Designing a minibinder against a nuclear transport factor 2 family protein

The site on this Actinomycetes protein, a member of the nuclear transport factor 2 family, poses a problem of mixed chemistry. Alanine, glycine and proline offer little side chain to grip, while phenylalanines share the surface with charged, flexible arginines. A binder has to cover the nonpolar parts without stranding the polar groups among them. All structures and binding effects described here are computed, and none is measured.

Target sequence: MNAQQLFDAWVQAVLVKDTDAMADLYCEDGEHHFSFRDGAPFIKGREAIRAHLAATFGASPFTFQRLSACTVHRTTDPDTIIVECTFEGAAPGGAPFNPSYVEVLTARDGRIARVRDYENLAYRAGRQTPAADAAPAAPSA

Starting 65-residue minibinder: MKIEEYRKLIPEEVFDDFMSYIDMVGERDPDLVIEFLEELLKNGNKEQYEILAKLFEEYRKEKSQ

Modelled complex:
Amino acid sequence: MNAQQLFDAWVQAVLVKDTDAMADLYCEDGEHHFSFRDGAPFIKGREAIRAHLAATFGASPFTFQRLSACTVHRTTDPDTIIVECTFEGAAPGGAPFNPSYVEVLTARDGRIARVRDYENLAYRAGRQTPAADAAPAAPSA
Amino acid sequence: MKIEEYRKLIPEEVFDDFMSYIDMVGERDPDLVIEFLEELLKNGNKEQYEILAKLFEEYRKEKSQ
């Protein structure tokens, strides 16, 4: 799969919460970066990504029905795309939850070598306890 | 334990999603949050259930002061 096909498959797996299908899209040594979180932490390895996805999707109250706003930008690297997107989702009880992202996806050997996830954390800032988080994130390489 | 300290006990996405959810409904309809927590336990997510249930108790305590 090329980068566009990988992104499309990744989105479809998100919409049905198929975390094994999501993880299988990554290279064995693939990386997922949380680029706007403190310290820009990342997870390296398909199996570490699999465990993370199982934990996050298993404990999320939100469901997503579709990818709504989506703009794909090709780059000078034919294996890298940049996607601006918004999911359309809801909480239990029906309240809308529509987070937005910029995703930088690099393909290698038909799988995801790296995703840099730029989540719009400001969308969540009005929905969280005021942060007093002065402690830096301590990601491991 | 202060609410922000729970961020270290679970994946940050789980913490952020749960905080967003309880900010949406936690005061007006806490039974929706309780039902979600019970579904975690029913689905075998016992460790996350225990952490998020304590977080929600702290949330309700802060809102009732």

At the start, binder helix 2 supplies most of the interface. Its E12 and D16 pair with target R37, D17 pairs with target R124, and Y21 and M24 lie against target P61 and F62, respectively. Helices 3 and 4 meet the target between A55 and P61. Each variant is made from the incumbent, the best design so far, and substitutions always refer to the binder.

One would expect the variant combining R7N, E12M and D16T to bind much more weakly than the starting design. In helix 1, N7 removes a positive charge near target R37. In helix 2, M12 still touches R37, but the salt bridges from positions 12 and 16 disappear, and T16 rests against target R124 without the old hydrogen bond to Q128. The binder also shifts. Leaving R37 without an acidic partner may be costly, though the substitutions cannot be judged separately.

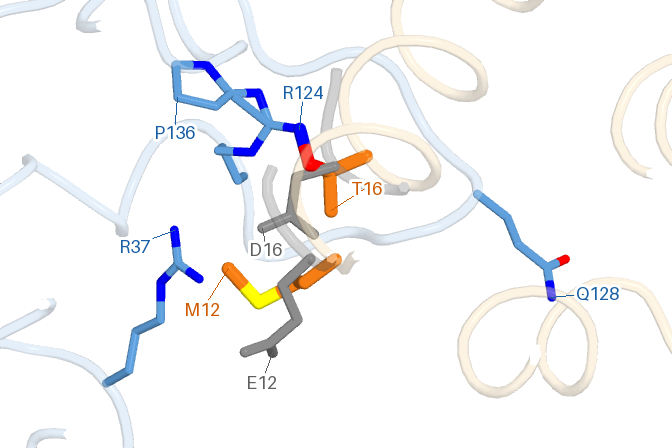
D16T and E12M are shown near target R37, R124 and Q128, with old side chains gray, new ones orange and target residues blue. Only one of the repeated predictions is pictured each time, with dashes for its possible hydrogen bonds; the description keeps to bonds found in a majority of the models.

With N43K and Q48Y, predicted binding goes up. Position 48, in helix 4, trades a hydrogen bond to the backbone of target A55 for packing against A55 and A59, small residues that a flat ring plausibly covers well. Position 43, in helix 3, has no persistent target contact before or after, and binder D23 and N45 lose hydrogen bonds to the target backbone. The tyrosine offers the more visible explanation but is not tested alone. Both substitutions enter the incumbent.

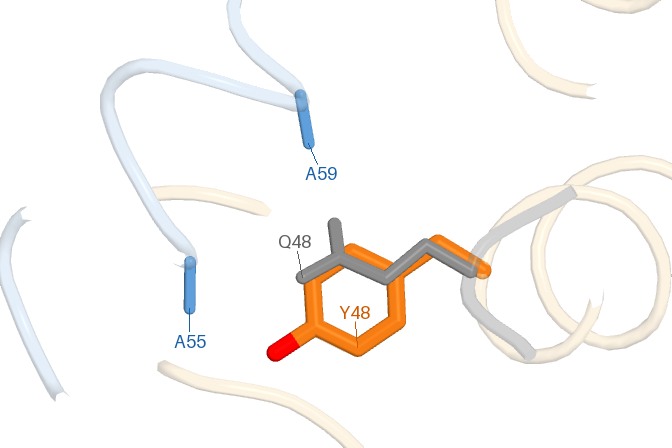
Q48Y is shown with target A55 and A59.

Calculations indicate that D17E strongly disfavors complex formation. Either acid at this helix 2 position hydrogen bonds to target S60, lies against F62 and forms a salt bridge with R124, so the contacts do not explain the loss. Perhaps the extra methylene fits between those partners only with strain. D17 stays.

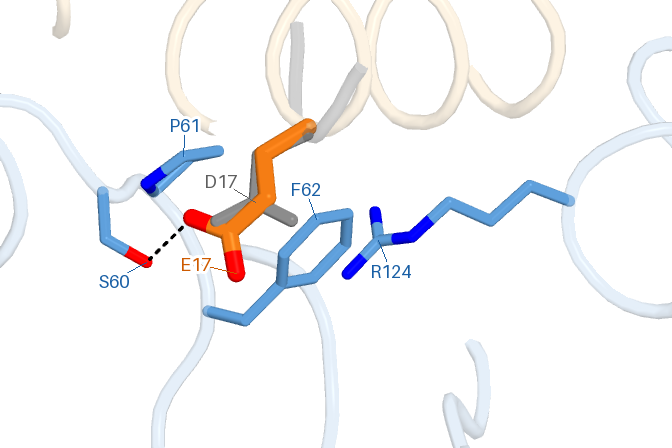
D17E is shown among target S60, P61, F62 and R124.

The V14N variant is expected to bind far more weakly than the incumbent. Valine in helix 2 sits against target T56 and A59, whereas asparagine keeps T56, loses A59 and hydrogen bonds to the backbone of A55. That bond probably fails to repay the cost of stripping water from an amide and giving up nonpolar contact.

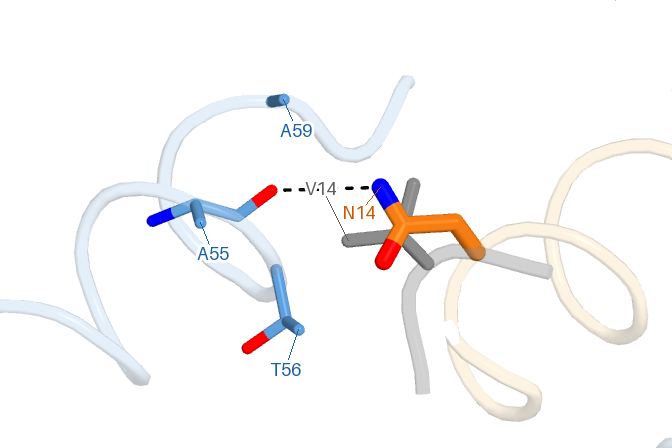
V14N is shown beside target A55, T56 and A59.

Modelled binding rises with E12R. This charge reversal in helix 2 keeps contact with target R37 but replaces a salt bridge with neighboring positive charges. Around it, binder E13 takes up a salt bridge to R37, D16 loses its own, and R7 no longer lies close to that arginine. E13 also gains packing against target H52, and binder Y48 gains a hydrogen bond to the A55 backbone. The benefit may come from this rearrangement more than from the arginine's own contact. R12 is carried forward.

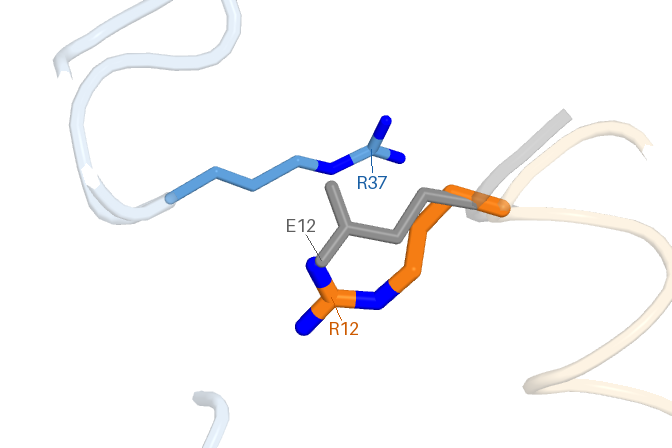
E12R is shown with target R37.

Together, V14F, D16E and Y48E are calculated to disfavor the complex heavily. No reliable binding arrangement emerges, so only the old contacts are known: in helix 2, V14 meets target T56 and A59 and D16 meets R124, while Y48 in helix 4 engages A55 and A59. Crowding at 14 or a charge against the alanines could each be responsible.

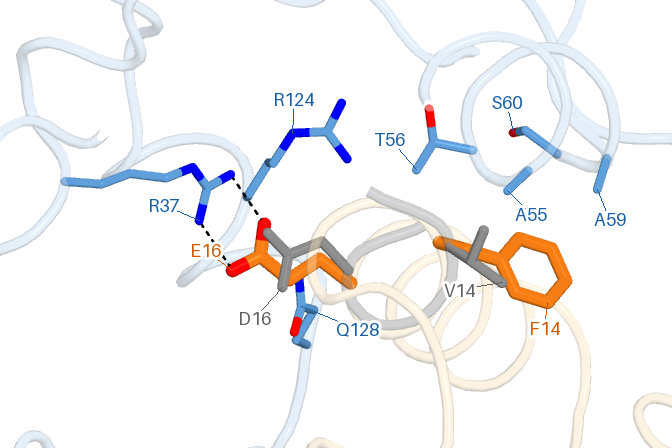
V14F and D16E are shown with target residues including R37, T56, A59 and R124.

One would expect much weaker binding from E13Y, M19E and F36E, a variant that cannot be placed on the target with confidence. In the incumbent, helix 2 residue E13 bonds to target R37 and H52, M19 only grazes R127, and helix 3 residue F36 covers A59, S60 and P61. Removing a paired acid and putting another on an uncharged patch both look unfavorable, but their shares are unknown.

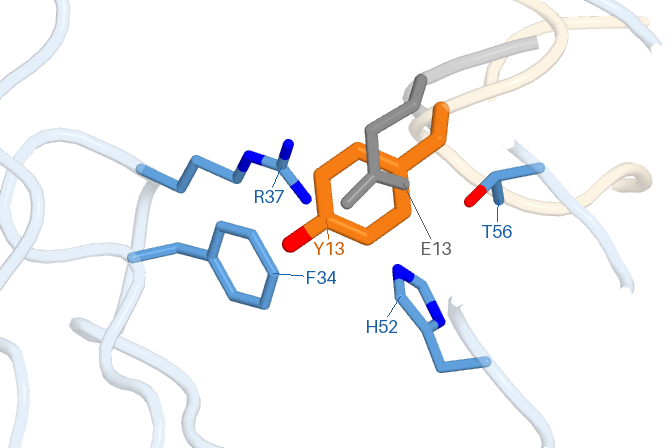
E13Y is overlaid on the earlier design's pose, near target F34, R37, H52 and T56.

With Y21A, predicted binding drops sharply. The helix 2 tyrosine spans target P61, F62, A91 and P92, while alanine reaches only F62. Binder L32 picks up contact with P92, evidently without making up the difference. Aromatic rings stack well against prolines, and this one probably matters because it joins two target loops in a continuous packed surface.

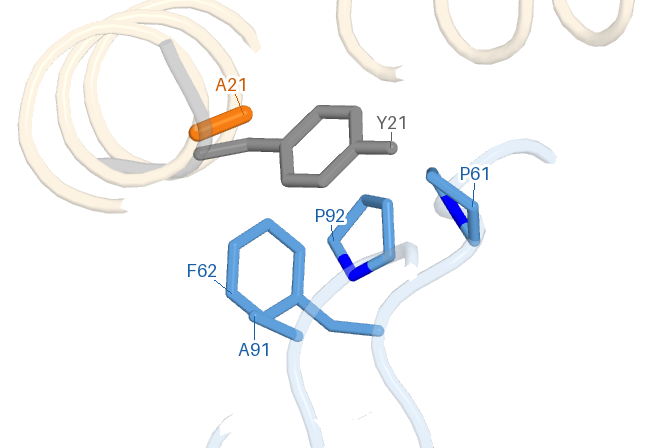
Y21A is shown with target P61, F62, A91 and P92.

Calculations indicate that S20Q is roughly neutral toward complex formation. Both side chains at this helix 2 position touch target F62 and F97. Glutamine replaces serine's hydrogen bond to R124 with packing there and a bond to the A125 backbone. Meanwhile binder D23 loses a salt bridge to target R127, and M24 loses contact with F97. The gains and losses appear to cancel, and the incumbent keeps S20.

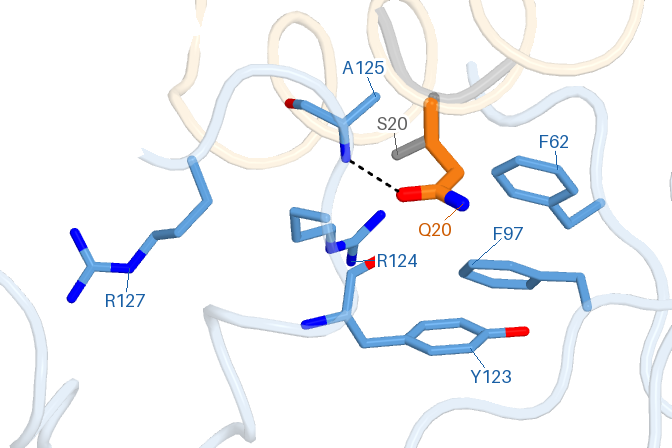
S20Q is shown with target residues including F62, F97, R124 and A125.

The variant pairing R12Q with Y21A is expected to bind far less tightly. Q12 stays against target R37 without the like charge, while A21 touches P61 and F62 but cannot reach A91 or P92. Since Y21A alone is already very damaging, the missing ring is the likely cause, and glutamine at 12 does not rescue it.

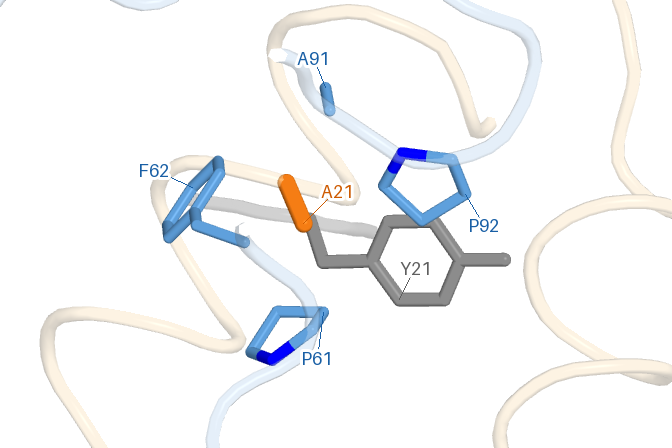
The Y21A site of this variant is shown against target P61, F62, A91 and P92.

Computed binding goes up with S20V, L32E and N45F. In helix 2, V20 gives up serine's hydrogen bond and nestles among target F62, F97, R124 and R127, whose rings and arginine stems should suit a nonpolar group. In helix 3, where L32 only brushes the target, E32 rests on P92 and hydrogen bonds to the G93 backbone. Loop residue 45, previously without a lasting contact, now lays a ring over target G58 and A59. Any of these could contribute, and together they outweigh binder E13's lost packing against F34 and H52. All three join the incumbent.

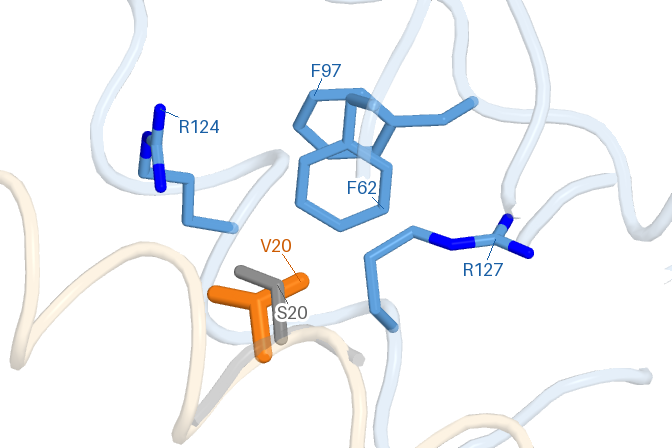
S20V is shown among target F62, F97, R124 and R127.

F45V, by calculation, strongly disfavors the complex, and the variant has no dependable bound structure. A short, branched side chain probably cannot reach from the binder loop to cover target G58 and A59 as phenylalanine does. Glycine leaves the backbone exposed, which suits a broad, flat partner.

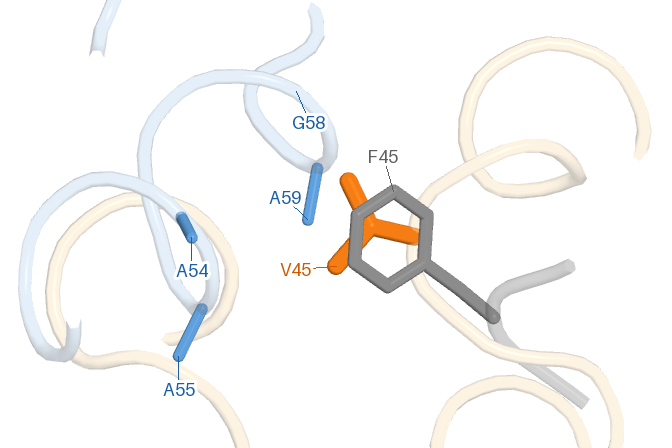
F45V is overlaid on the earlier design's pose, beside target A54, A55, G58 and A59.

One would expect R12N, Y21D and F45L together to weaken binding greatly. The new contacts cannot be assigned reliably. The variant replaces the arginine beside target R37, the ring between P61 and P92, and the ring over G58 and A59. The earlier single substitutions make positions 21 and 45 the main suspects, although leucine at 45 is not tested alone.

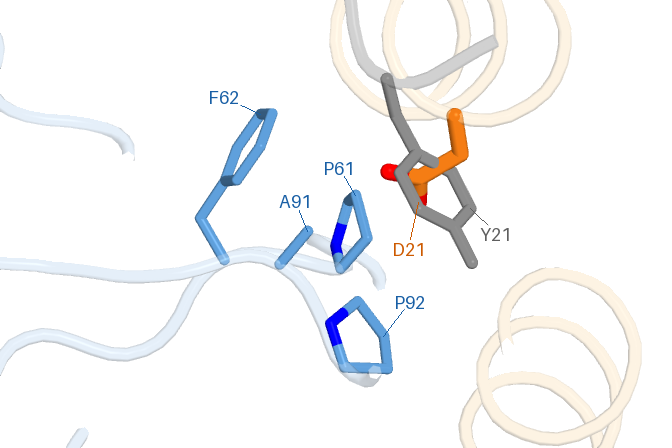
Y21D is overlaid on the earlier design's pose, with target P61, F62, A91 and P92.

With R12M, D17N and F45W, predicted binding falls steeply. N17 keeps target F62 but loses the hydrogen bond to S60, and the salt bridge with R124 becomes a hydrogen bond. W45 leaves target G58 and covers A54, A55 and A59. M12 still touches target R37, whose salt bridge passes from binder E13 to D16. Neutralizing the sensitive position 17 is a plausible cause, but the other changes may contribute.

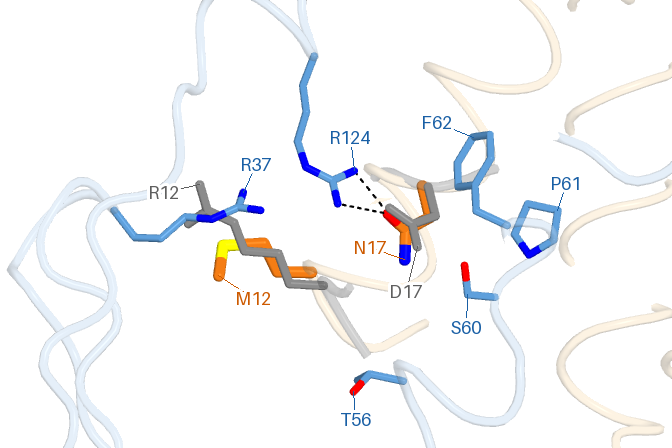
D17N and R12M are shown with target residues including R37, S60, F62 and R124.

Calculations indicate that R12D, F36N and Y48L weigh heavily against complex formation. N36 retains target P61 but loses S60, and L48 scarcely reaches A59 and lacks tyrosine's hydrogen bond to the A55 backbone. D12 touches target R37 without forming a salt bridge, though binder D16 gains one. Thinner aromatic coverage from helices 3 and 4 may account for the loss.

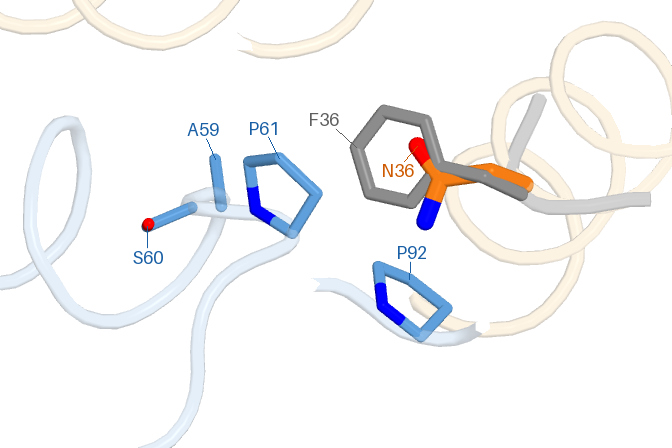
F36N is shown with target A59, S60, P61 and P92.

The F45Y variant is expected to bind about as tightly as the incumbent. Its ring still covers target G58 and A59 from the loop, and it adds a hydrogen bond to the A54 backbone. Elsewhere, binder V14 loses contact with A59, and K43 loses a bond it makes to the G58 backbone in the incumbent. The shared ring seems to be what counts, and F45 stays.

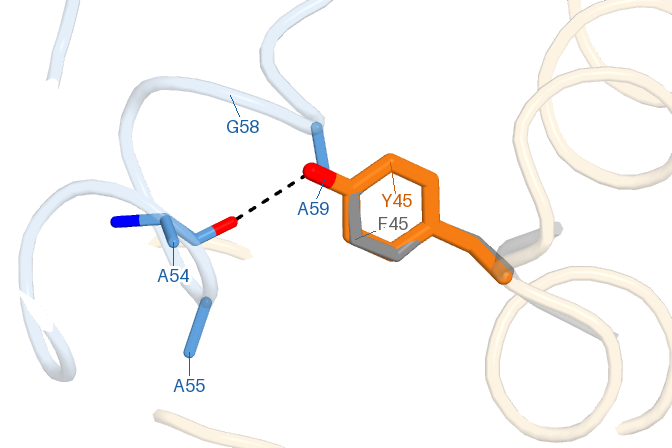
F45Y is shown beside target A54, A55, G58 and A59.

Modelled binding goes down sharply with E13M and D17A, and no trustworthy placement is found. Neither new helix 2 side chain can reproduce the polar bonds of E13 to target R37 and H52, or those of D17 to S60 and R124. These acids probably help set the helix in register, though their separate contributions are unresolved here.

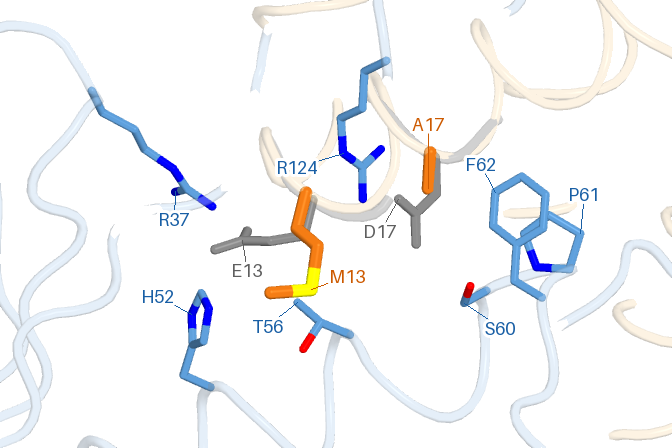
E13M and D17A are overlaid on the earlier design's pose, near target R37, H52, S60 and R124.

The best design overall carries E12R, S20V, L32E, N43K, N45F and Q48Y. It has a confidently modelled interface and is predicted to bind far better than the start.

Final sequence: MKIEEYRKLIPREVFDDFMVYIDMVGERDPDEVIEFLEELLKKGFKEYYEILAKLFEEYRKEKSQ

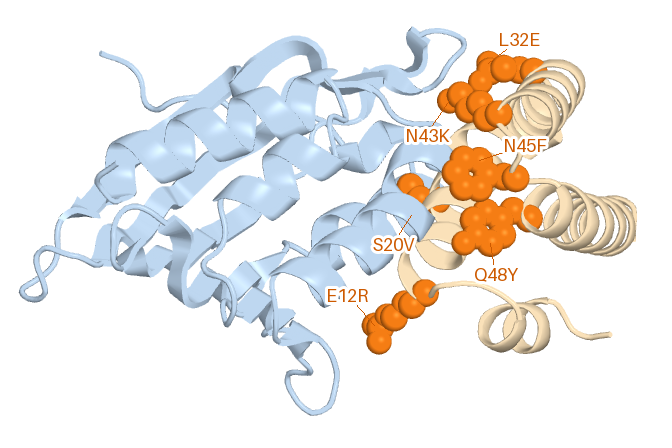
The whole final complex is shown with the target pale blue, the binder pale orange and side chains that differ from the start as orange spheres.

The predictions favor a binder that combines aromatic coverage with precisely placed acids. Single substitutions give the clearest support for compact, nonpolar V14 against target T56 and A59, aspartate at 17 between S60 and R124, Y21 across P61 and P92, and phenylalanine or tyrosine at 45 over G58 and A59. Arginine is favored over glutamate at 12, with binder E13 supplying the salt bridge to target R37. Support for binder E13, V20, E32, F36, K43 and Y48 comes from combined substitutions and is less certain, and position 20 accepts glutamine about as well as serine.

The same predictions argue against shrinking the rings at 21 and 45, putting an amide at 14, or lengthening the acid at 17, and more tentatively against neutralizing that acid or removing the rings at 36 and 48. A new hydrogen bond to the target backbone does not by itself promise better predicted binding, particularly when existing contacts are lost along the way.